Interviewer: What surface does this antibody Fv cover on its target, a glutaredoxin family protein?

Designer: The N-terminal tip, two strands, and the adjoining loops and helices. Every structure and binding effect here is computed, and none is measured.

Interviewer: The target sequence is: MGKRVIIYSKDTCYYCTKAKKFLEELGVEYTELNVNQHPKAYKEIRSKTGTKGVPQLVIGEETVVGFNPDLIREKLEG

The starting design is: VH: QVQLQQPGAELVKPGASVKLSCKASGYTFTIGNMNWVKQRPGQGLEWIGNIGPKIRATNYNEKFKRKATLTVDTSSSTAYMQLSSLTSDDSAVYYCVRPNGSHDGLEYWGQGTLVTVSA VL: DIVMTQAAPSVSVTPGESVSISCRSSKSYLEVVLKLFLYWFLQRPGQSPQLLIYRLSNRASGVPDRFSGSGSGTAFTLRISRVEAEDVGVYYCLQGVSPPATFGAGTKLELK

In silico complex, binder last:
């Protein structure tokens, strides 16, 4: 309910798995959107970030493209 | 089975503080923040804030930022909310609430603690 | 803060019939992803609130399929088909788009 955390993912995505594990190890609640099951949301995030591919994360009002643990932690804590 | 155990009632005097407990059982602390919700008698629901069990990051509704302090004791799987400088406006039921780990909806609710502030 | 307005403080329905409960947000859900942060709760008399709907339209575990959620923009609806006596209580919408999370004021469902 506080700062929203969303991860856009695919099945069999190595860095998506790492990103999810990282959030779980921090005890952070997140919403996973499999991009094959949510094509409109995937089109929307690609338009917002200008980037194709996964993972992409939304943390509050900001986005993080790719698995970047230092940046993810900064946005979670900031 | 997931359970959130809260004391049924607390009777407190104006100006005092109270520390409400919420003991979690039936799951391992993993993903999900512990949330707290206020409900005055016969009235609606207000979100107070939440706290993460691991990084202990807190998010407060600004309305409650100087009223409530959220903490967690992971060794006992217990979340706490301290309410300070109590007034009659603080008389309410206080729920602890958490998601189920597979989605962020607030699925698990304690039975609530009725706080009565009476001179 | 985002304000969630449930314009009807109560609705009355004949058992077996359908009813809709409305919720309107002060922030427009222009981005599709924002709908992920709309929730509905039922509080039956004397009980804790119960999650009915998460992510706009997904039923929580154990919630009958006669409950459905929908909406877009600023307007959101909980539809209850074939209303039963156990559906009596107060229904709340909740937004989780941005802190603080905020509930609507509630809509009491009563039987005629």

Where do they meet?

Designer: Numbering runs sequentially along each chain, and residues without a chain label are the target's. Both antibody chains surround M1 and G2. Heavy-chain loops cover E25 to T31, while light-chain loops reach R4, I6, L33 and E44.

Interviewer: Take light-chain V33I and P99S. The valine touches I6 and hydrogen-bonds to E44 through its backbone; the proline rests on G2. Is this candidate predicted to strengthen or weaken binding?

Designer: Predicted to strengthen it, so it becomes the incumbent. The isoleucine keeps I6 but loses the E44 bond. Serine, with the amide hydrogen proline lacks, bonds backbone to backbone with G2, and heavy-chain N50 gains a bond to M1's backbone. That plausibly helps, though neither edit is isolated.

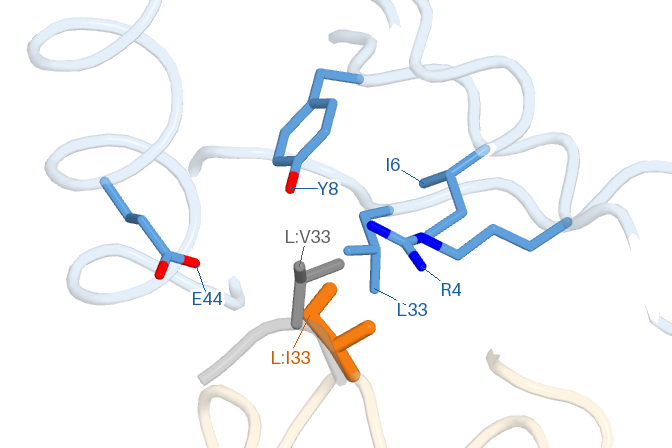
Light-chain V33I near I6 and E44, with the old side chain gray, the new orange and target residues blue. Each close-up shows one of several predicted models, with close polar atoms joined by dashes; the text counts only contacts that most of the models share.

Interviewer: Heavy-chain N33 grazes G27 and E29; light-chain L30 lies against A41 and E44. What's the verdict on heavy-chain N33S with light-chain L30G?

Designer: Neutral. Predicted binding is about unchanged, and the incumbent stays. Serine hydrogen-bonds to E29 while glycine gives up the leucine's contacts, so gain and loss may cancel.

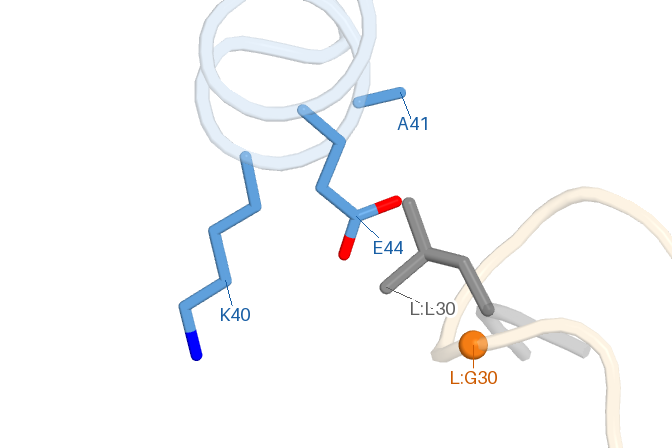
Light-chain L30G beside K40, A41 and E44.

Interviewer: Heavy-chain N35 skims M1, and heavy-chain I55 sits against L26 and L76. Tell me whether N35L plus I55F binds better or worse than the incumbent.

Designer: Far worse, in prediction, with no reliable pose. The ring may crowd those leucines, but either edit could be responsible.

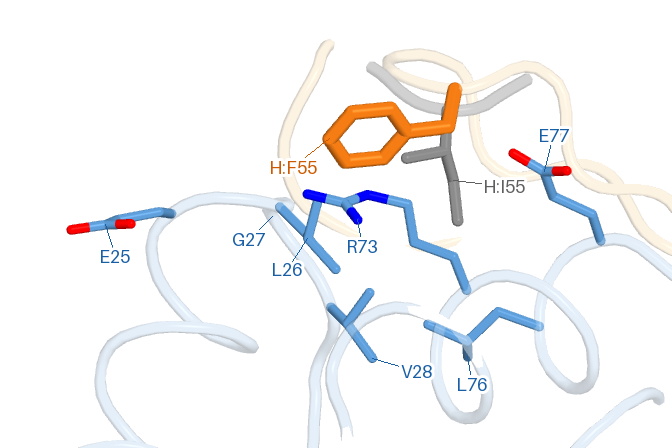
Heavy-chain I55F near L26 and L76.

Interviewer: Light-chain I33 touches I6. Is binding better after I33M, or not?

Designer: It's predicted to be worse. Methionine still reaches I6, but light-chain V32 loses H38 and light-chain S99 loses its packing against G2. A shorter, branched side chain may seat the loop better.

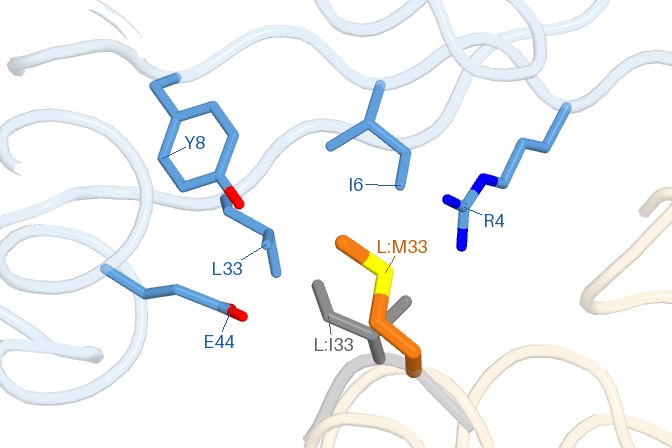
Light-chain I33M near I6 and L33.

Interviewer: Heavy-chain G101 has no lasting contact, and light-chain S99 bonds to G2. What happens if we go with heavy-chain G101V and light-chain S99P?

Designer: Predicted binding gets much weaker, with no dependable pose. Proline cannot donate that backbone bond and valine may constrain its loop, but their shares are unclear.

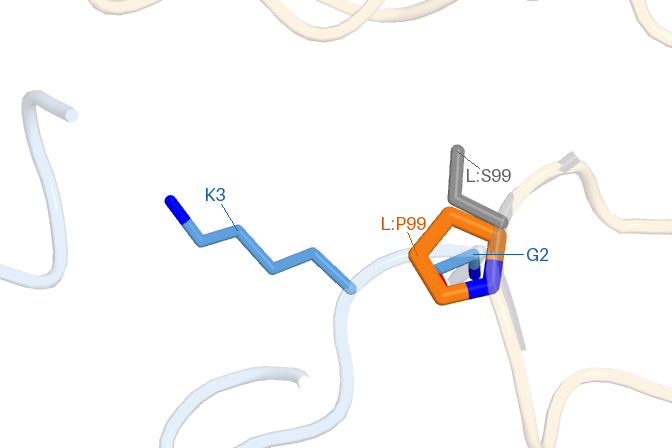
Light-chain S99P, laid onto the earlier pose, beside G2 and K3.

Interviewer: Heavy-chain I55 meets L26 and L76, and light-chain Y39 meets M1. How do heavy-chain I55Y and light-chain Y39F affect the thermodynamic favourability of binding?

Designer: It's predicted to go down sharply, and the pose is uncertain. Both candidates with a ring at heavy-chain 55 fare badly, suggesting limited room, although the lost light-chain hydroxyl could matter too.

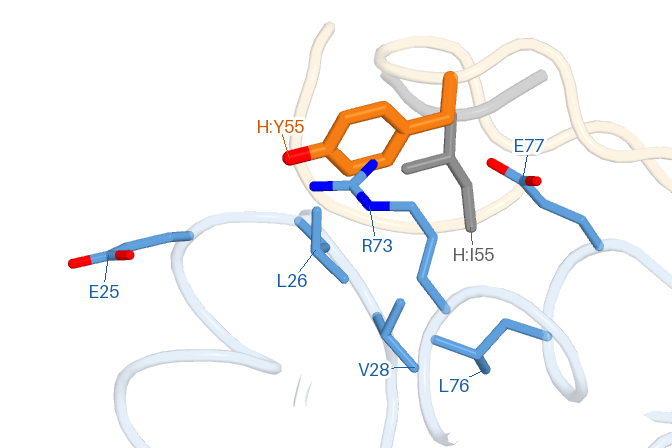
Heavy-chain I55Y, laid onto the earlier pose, near L26 and L76.

Interviewer: Light-chain L36 covers T31 and L33. Is L36S predicted to strengthen or weaken binding?

Designer: Predicted to weaken it greatly, leaving no trustworthy pose. Small, polar serine probably cannot replace leucine's hydrophobic cover over that strand.

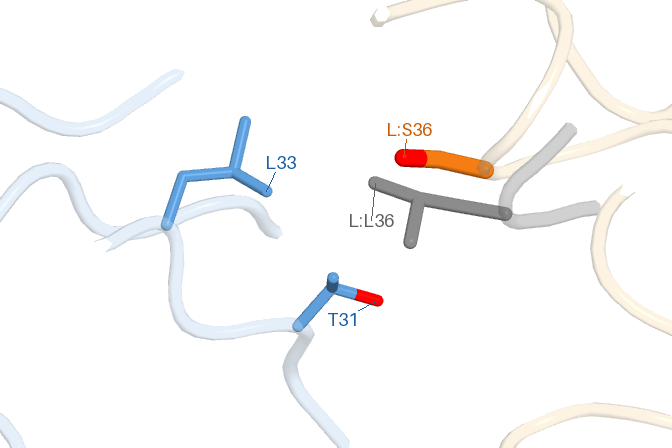
Light-chain L36S beside T31 and L33.

Interviewer: Heavy-chain G32 shares a backbone bond with G27, and heavy-chain A57 brushes L76 and E77. What's the verdict on G32L with A57I?

Designer: Unfavourable, with weaker predicted binding. The isoleucine takes over L76 from heavy-chain I55, while the leucine loses the G27 bond and only grazes E29. Glycine may allow a closer backbone approach.

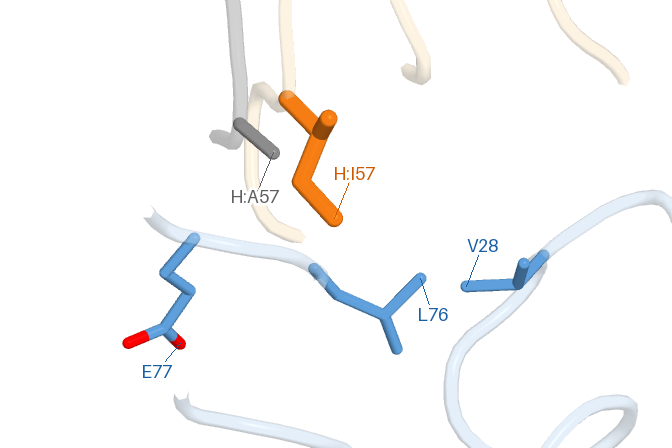
Heavy-chain A57I near V28, L76 and E77.

Interviewer: Light-chain V32 touches H38, and light-chain L94 touches M1. Does V32K with L94I bind better or worse than the incumbent?

Designer: Far worse, as modelled, without a credible pose. The lysine might repel K40, or the isoleucine might reshape M1's pocket; the pair doesn't tell us which.

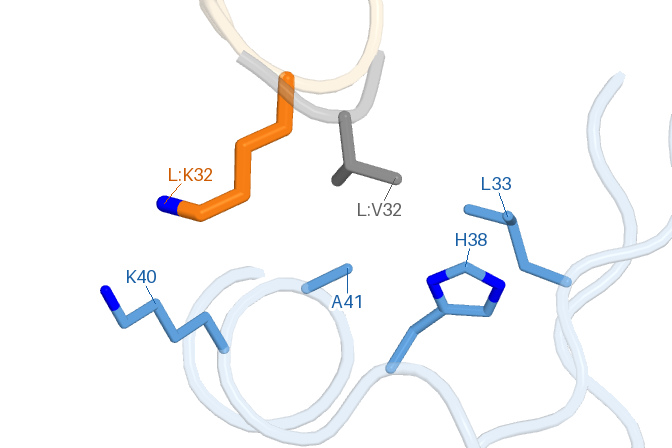
Light-chain V32K, laid onto the earlier pose, near H38 and K40.

Interviewer: Heavy-chain I31 lightly touches G27, as light-chain S98 does G2 and E61. Is binding better after heavy-chain I31T and light-chain S98D?

Designer: No, it's predicted to be far worse. The threonine holds no contact, and the aspartate puts negative charge near E61. Repulsion is a likely contributor.

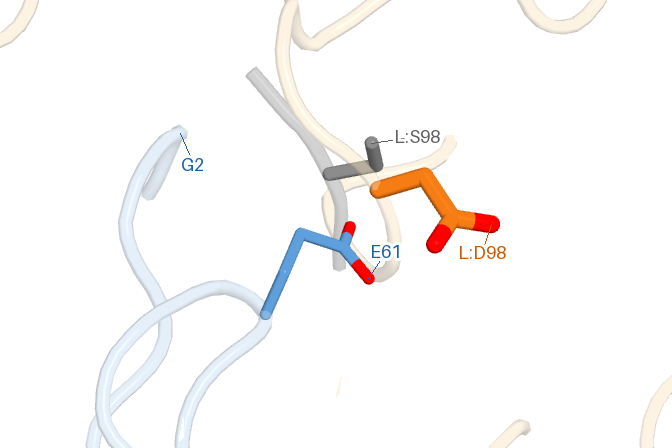
Light-chain S98D beside G2 and E61.

Interviewer: Light-chain L30 rests on A41 and E44, and light-chain Y39 on M1. What happens with L30F and Y39H?

Designer: Predicted binding gets weaker. Phenylalanine moves over to K48 and V58, and histidine scarcely reaches M1. Despite new loop bonds to K48 and E44, light-chain I33 loses I6 and heavy-chain N50 loses M1. The shifted loop and looser pocket may both cost something.

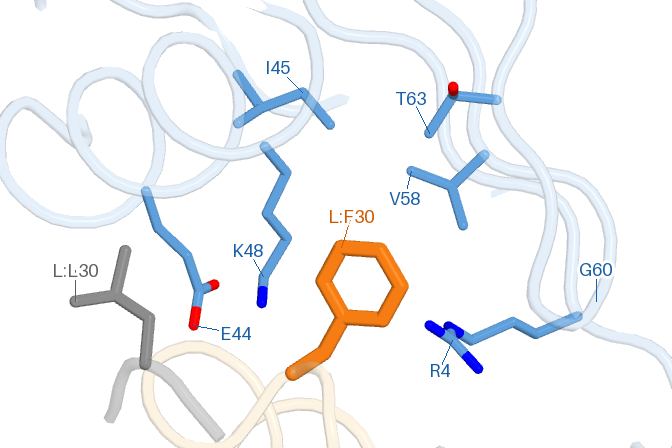
Light-chain L30F near E44, K48 and V58, with the old binder laid onto the new pose.

Interviewer: Heavy-chain G52 makes no persistent contact. How does G52I affect the favourability of binding?

Designer: It's predicted to go up greatly, giving a new incumbent. Isoleucine settles against V28, and heavy-chain A57 gains E77. It likely fills a hydrophobic gap that glycine leaves empty.

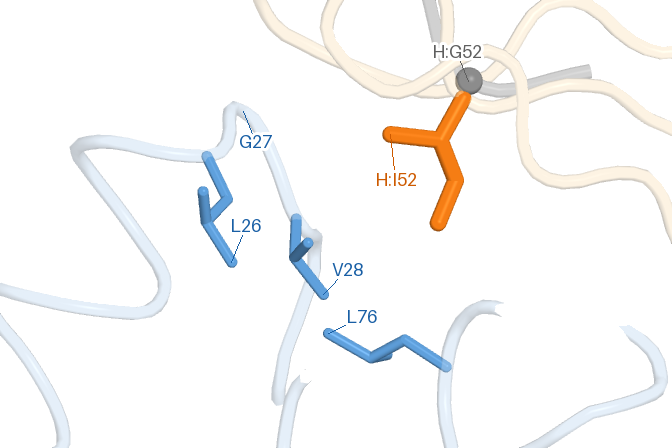
Heavy-chain G52I near L26, V28 and L76.

Interviewer: Light-chain L30 now contacts K40, A41 and E44. Is L30Y predicted to strengthen or weaken binding?

Designer: Predicted to weaken it. Tyrosine keeps E44 but trades the others for K48, and light-chain L36 loses T31. Like phenylalanine, it reaches toward K48, so rings here may pull the loop out of place.

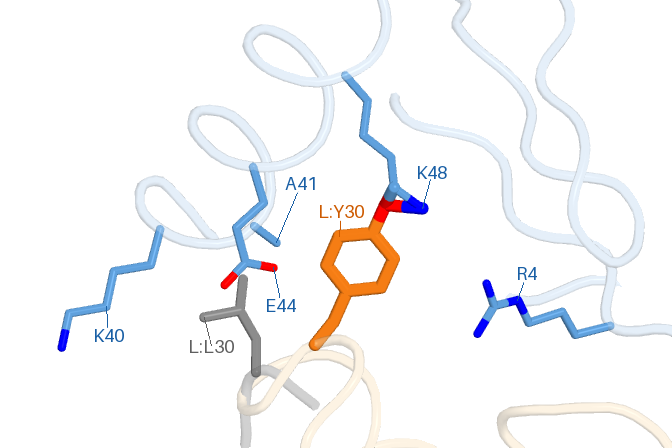
Light-chain L30Y near A41, E44 and K48.

Interviewer: Heavy-chain N59 touches K3, and heavy-chain P99 touches E29. What's the verdict on N59E with P99H?

Designer: Unfavourable, with weaker predicted binding. Glutamate bonds to K3's backbone and histidine to M1's, but heavy-chain L106 and light-chain Y39 lose M1, and light-chain G96 loses its bond to G2. Histidine may be intruding on a well-fitted pocket.

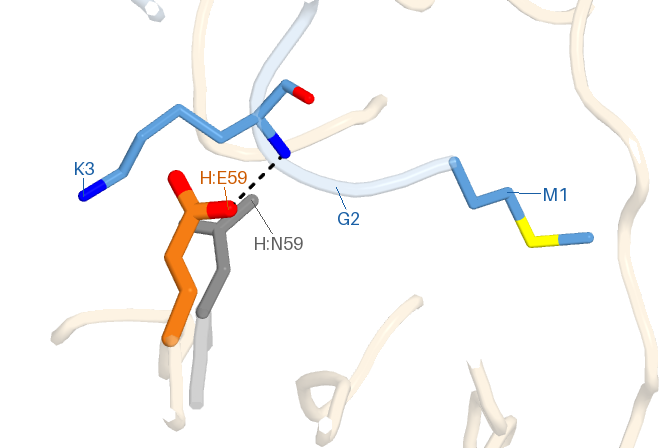
Heavy-chain N59E beside M1, G2 and K3.

Interviewer: Heavy-chain D104 only skirts M1, E29 and T31; light-chain I33 touches I6. Does heavy-chain D104L with light-chain I33V bind better or worse than the incumbent?

Designer: Better, by prediction, and it takes over. Leucine lies against E29 and Y30, while the restored valine just brushes E44. Replacing an acid near E29 with a nonpolar side chain plausibly helps, though the credit can't be separated.

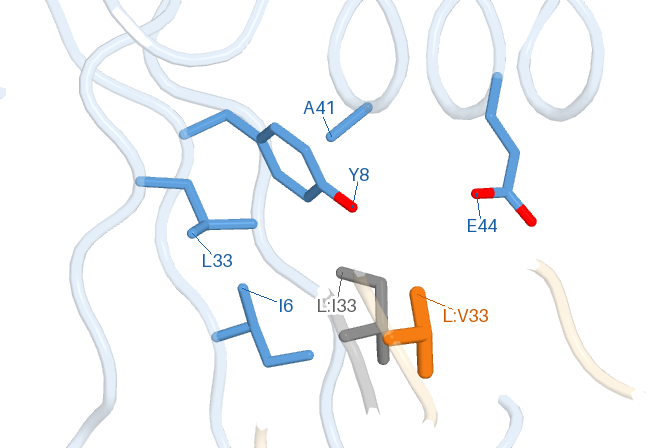
Light-chain I33V near I6 and E44.

Interviewer: Heavy-chain G101 now grazes E29. Is binding better after G101V alone?

Designer: No, it's predicted to be worse. Valine makes no lasting contact, and although heavy-chain N33 gains a bond to E29, heavy-chain R98 loses its salt bridge there. Glycine's flexibility may let the loop position that arginine.

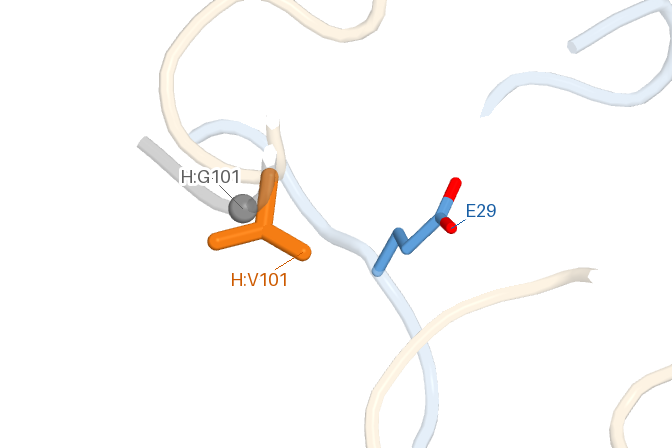
Heavy-chain G101V near E29.

Interviewer: Which design comes out best?

Designer: The one carrying heavy-chain G52I and D104L and light-chain P99S. Its modelled interface is confident, and its predicted binding is far better than the start's.

Its sequence is: VH: QVQLQQPGAELVKPGASVKLSCKASGYTFTIGNMNWVKQRPGQGLEWIGNIIPKIRATNYNEKFKRKATLTVDTSSSTAYMQLSSLTSDDSAVYYCVRPNGSHLGLEYWGQGTLVTVSA VL: DIVMTQAAPSVSVTPGESVSISCRSSKSYLEVVLKLFLYWFLQRPGQSPQLLIYRLSNRASGVPDRFSGSGSGTAFTLRISRVEAEDVGVYYCLQGVSSPATFGAGTKLELK

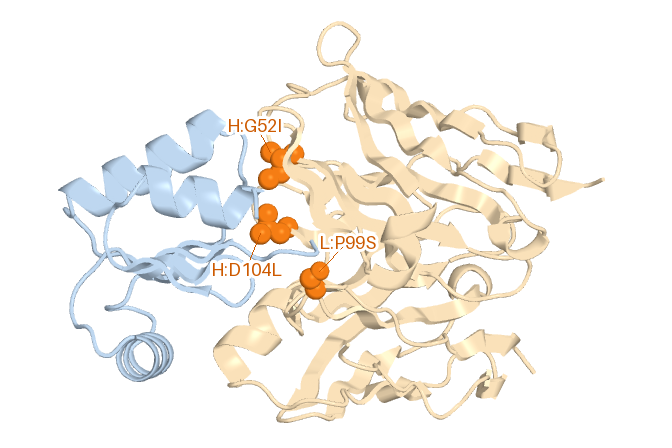
The final complex, target pale blue and binder pale orange, with side chains that differ from the start as orange spheres.

Interviewer: So what does this target want?

Designer: The predictions favour a snug pocket for M1, lined by heavy-chain W47 and L106 and light-chain Y39, L94 and A101. Around it, they favour hydrogen bonds to the target's backbone: heavy-chain N50 to M1, light-chain S99 to G2 and light-chain V97 to R4.

They also favour aliphatic side chains at heavy-chain 52 against V28, heavy-chain 55 against L26 and light-chain 36 against L33, with single edits supporting 52 and 36. E29 suits heavy-chain R98's positive charge, with leucine alongside at heavy-chain 104, and glycine appears best kept at heavy-chain 32 and 101.

They disfavour a polar serine at light-chain 36, methionine at light-chain 33 and rings at light-chain 30. On paired evidence only, they also argue against rings at heavy-chain 55, an acid beside E61, and disturbing the pocket around M1.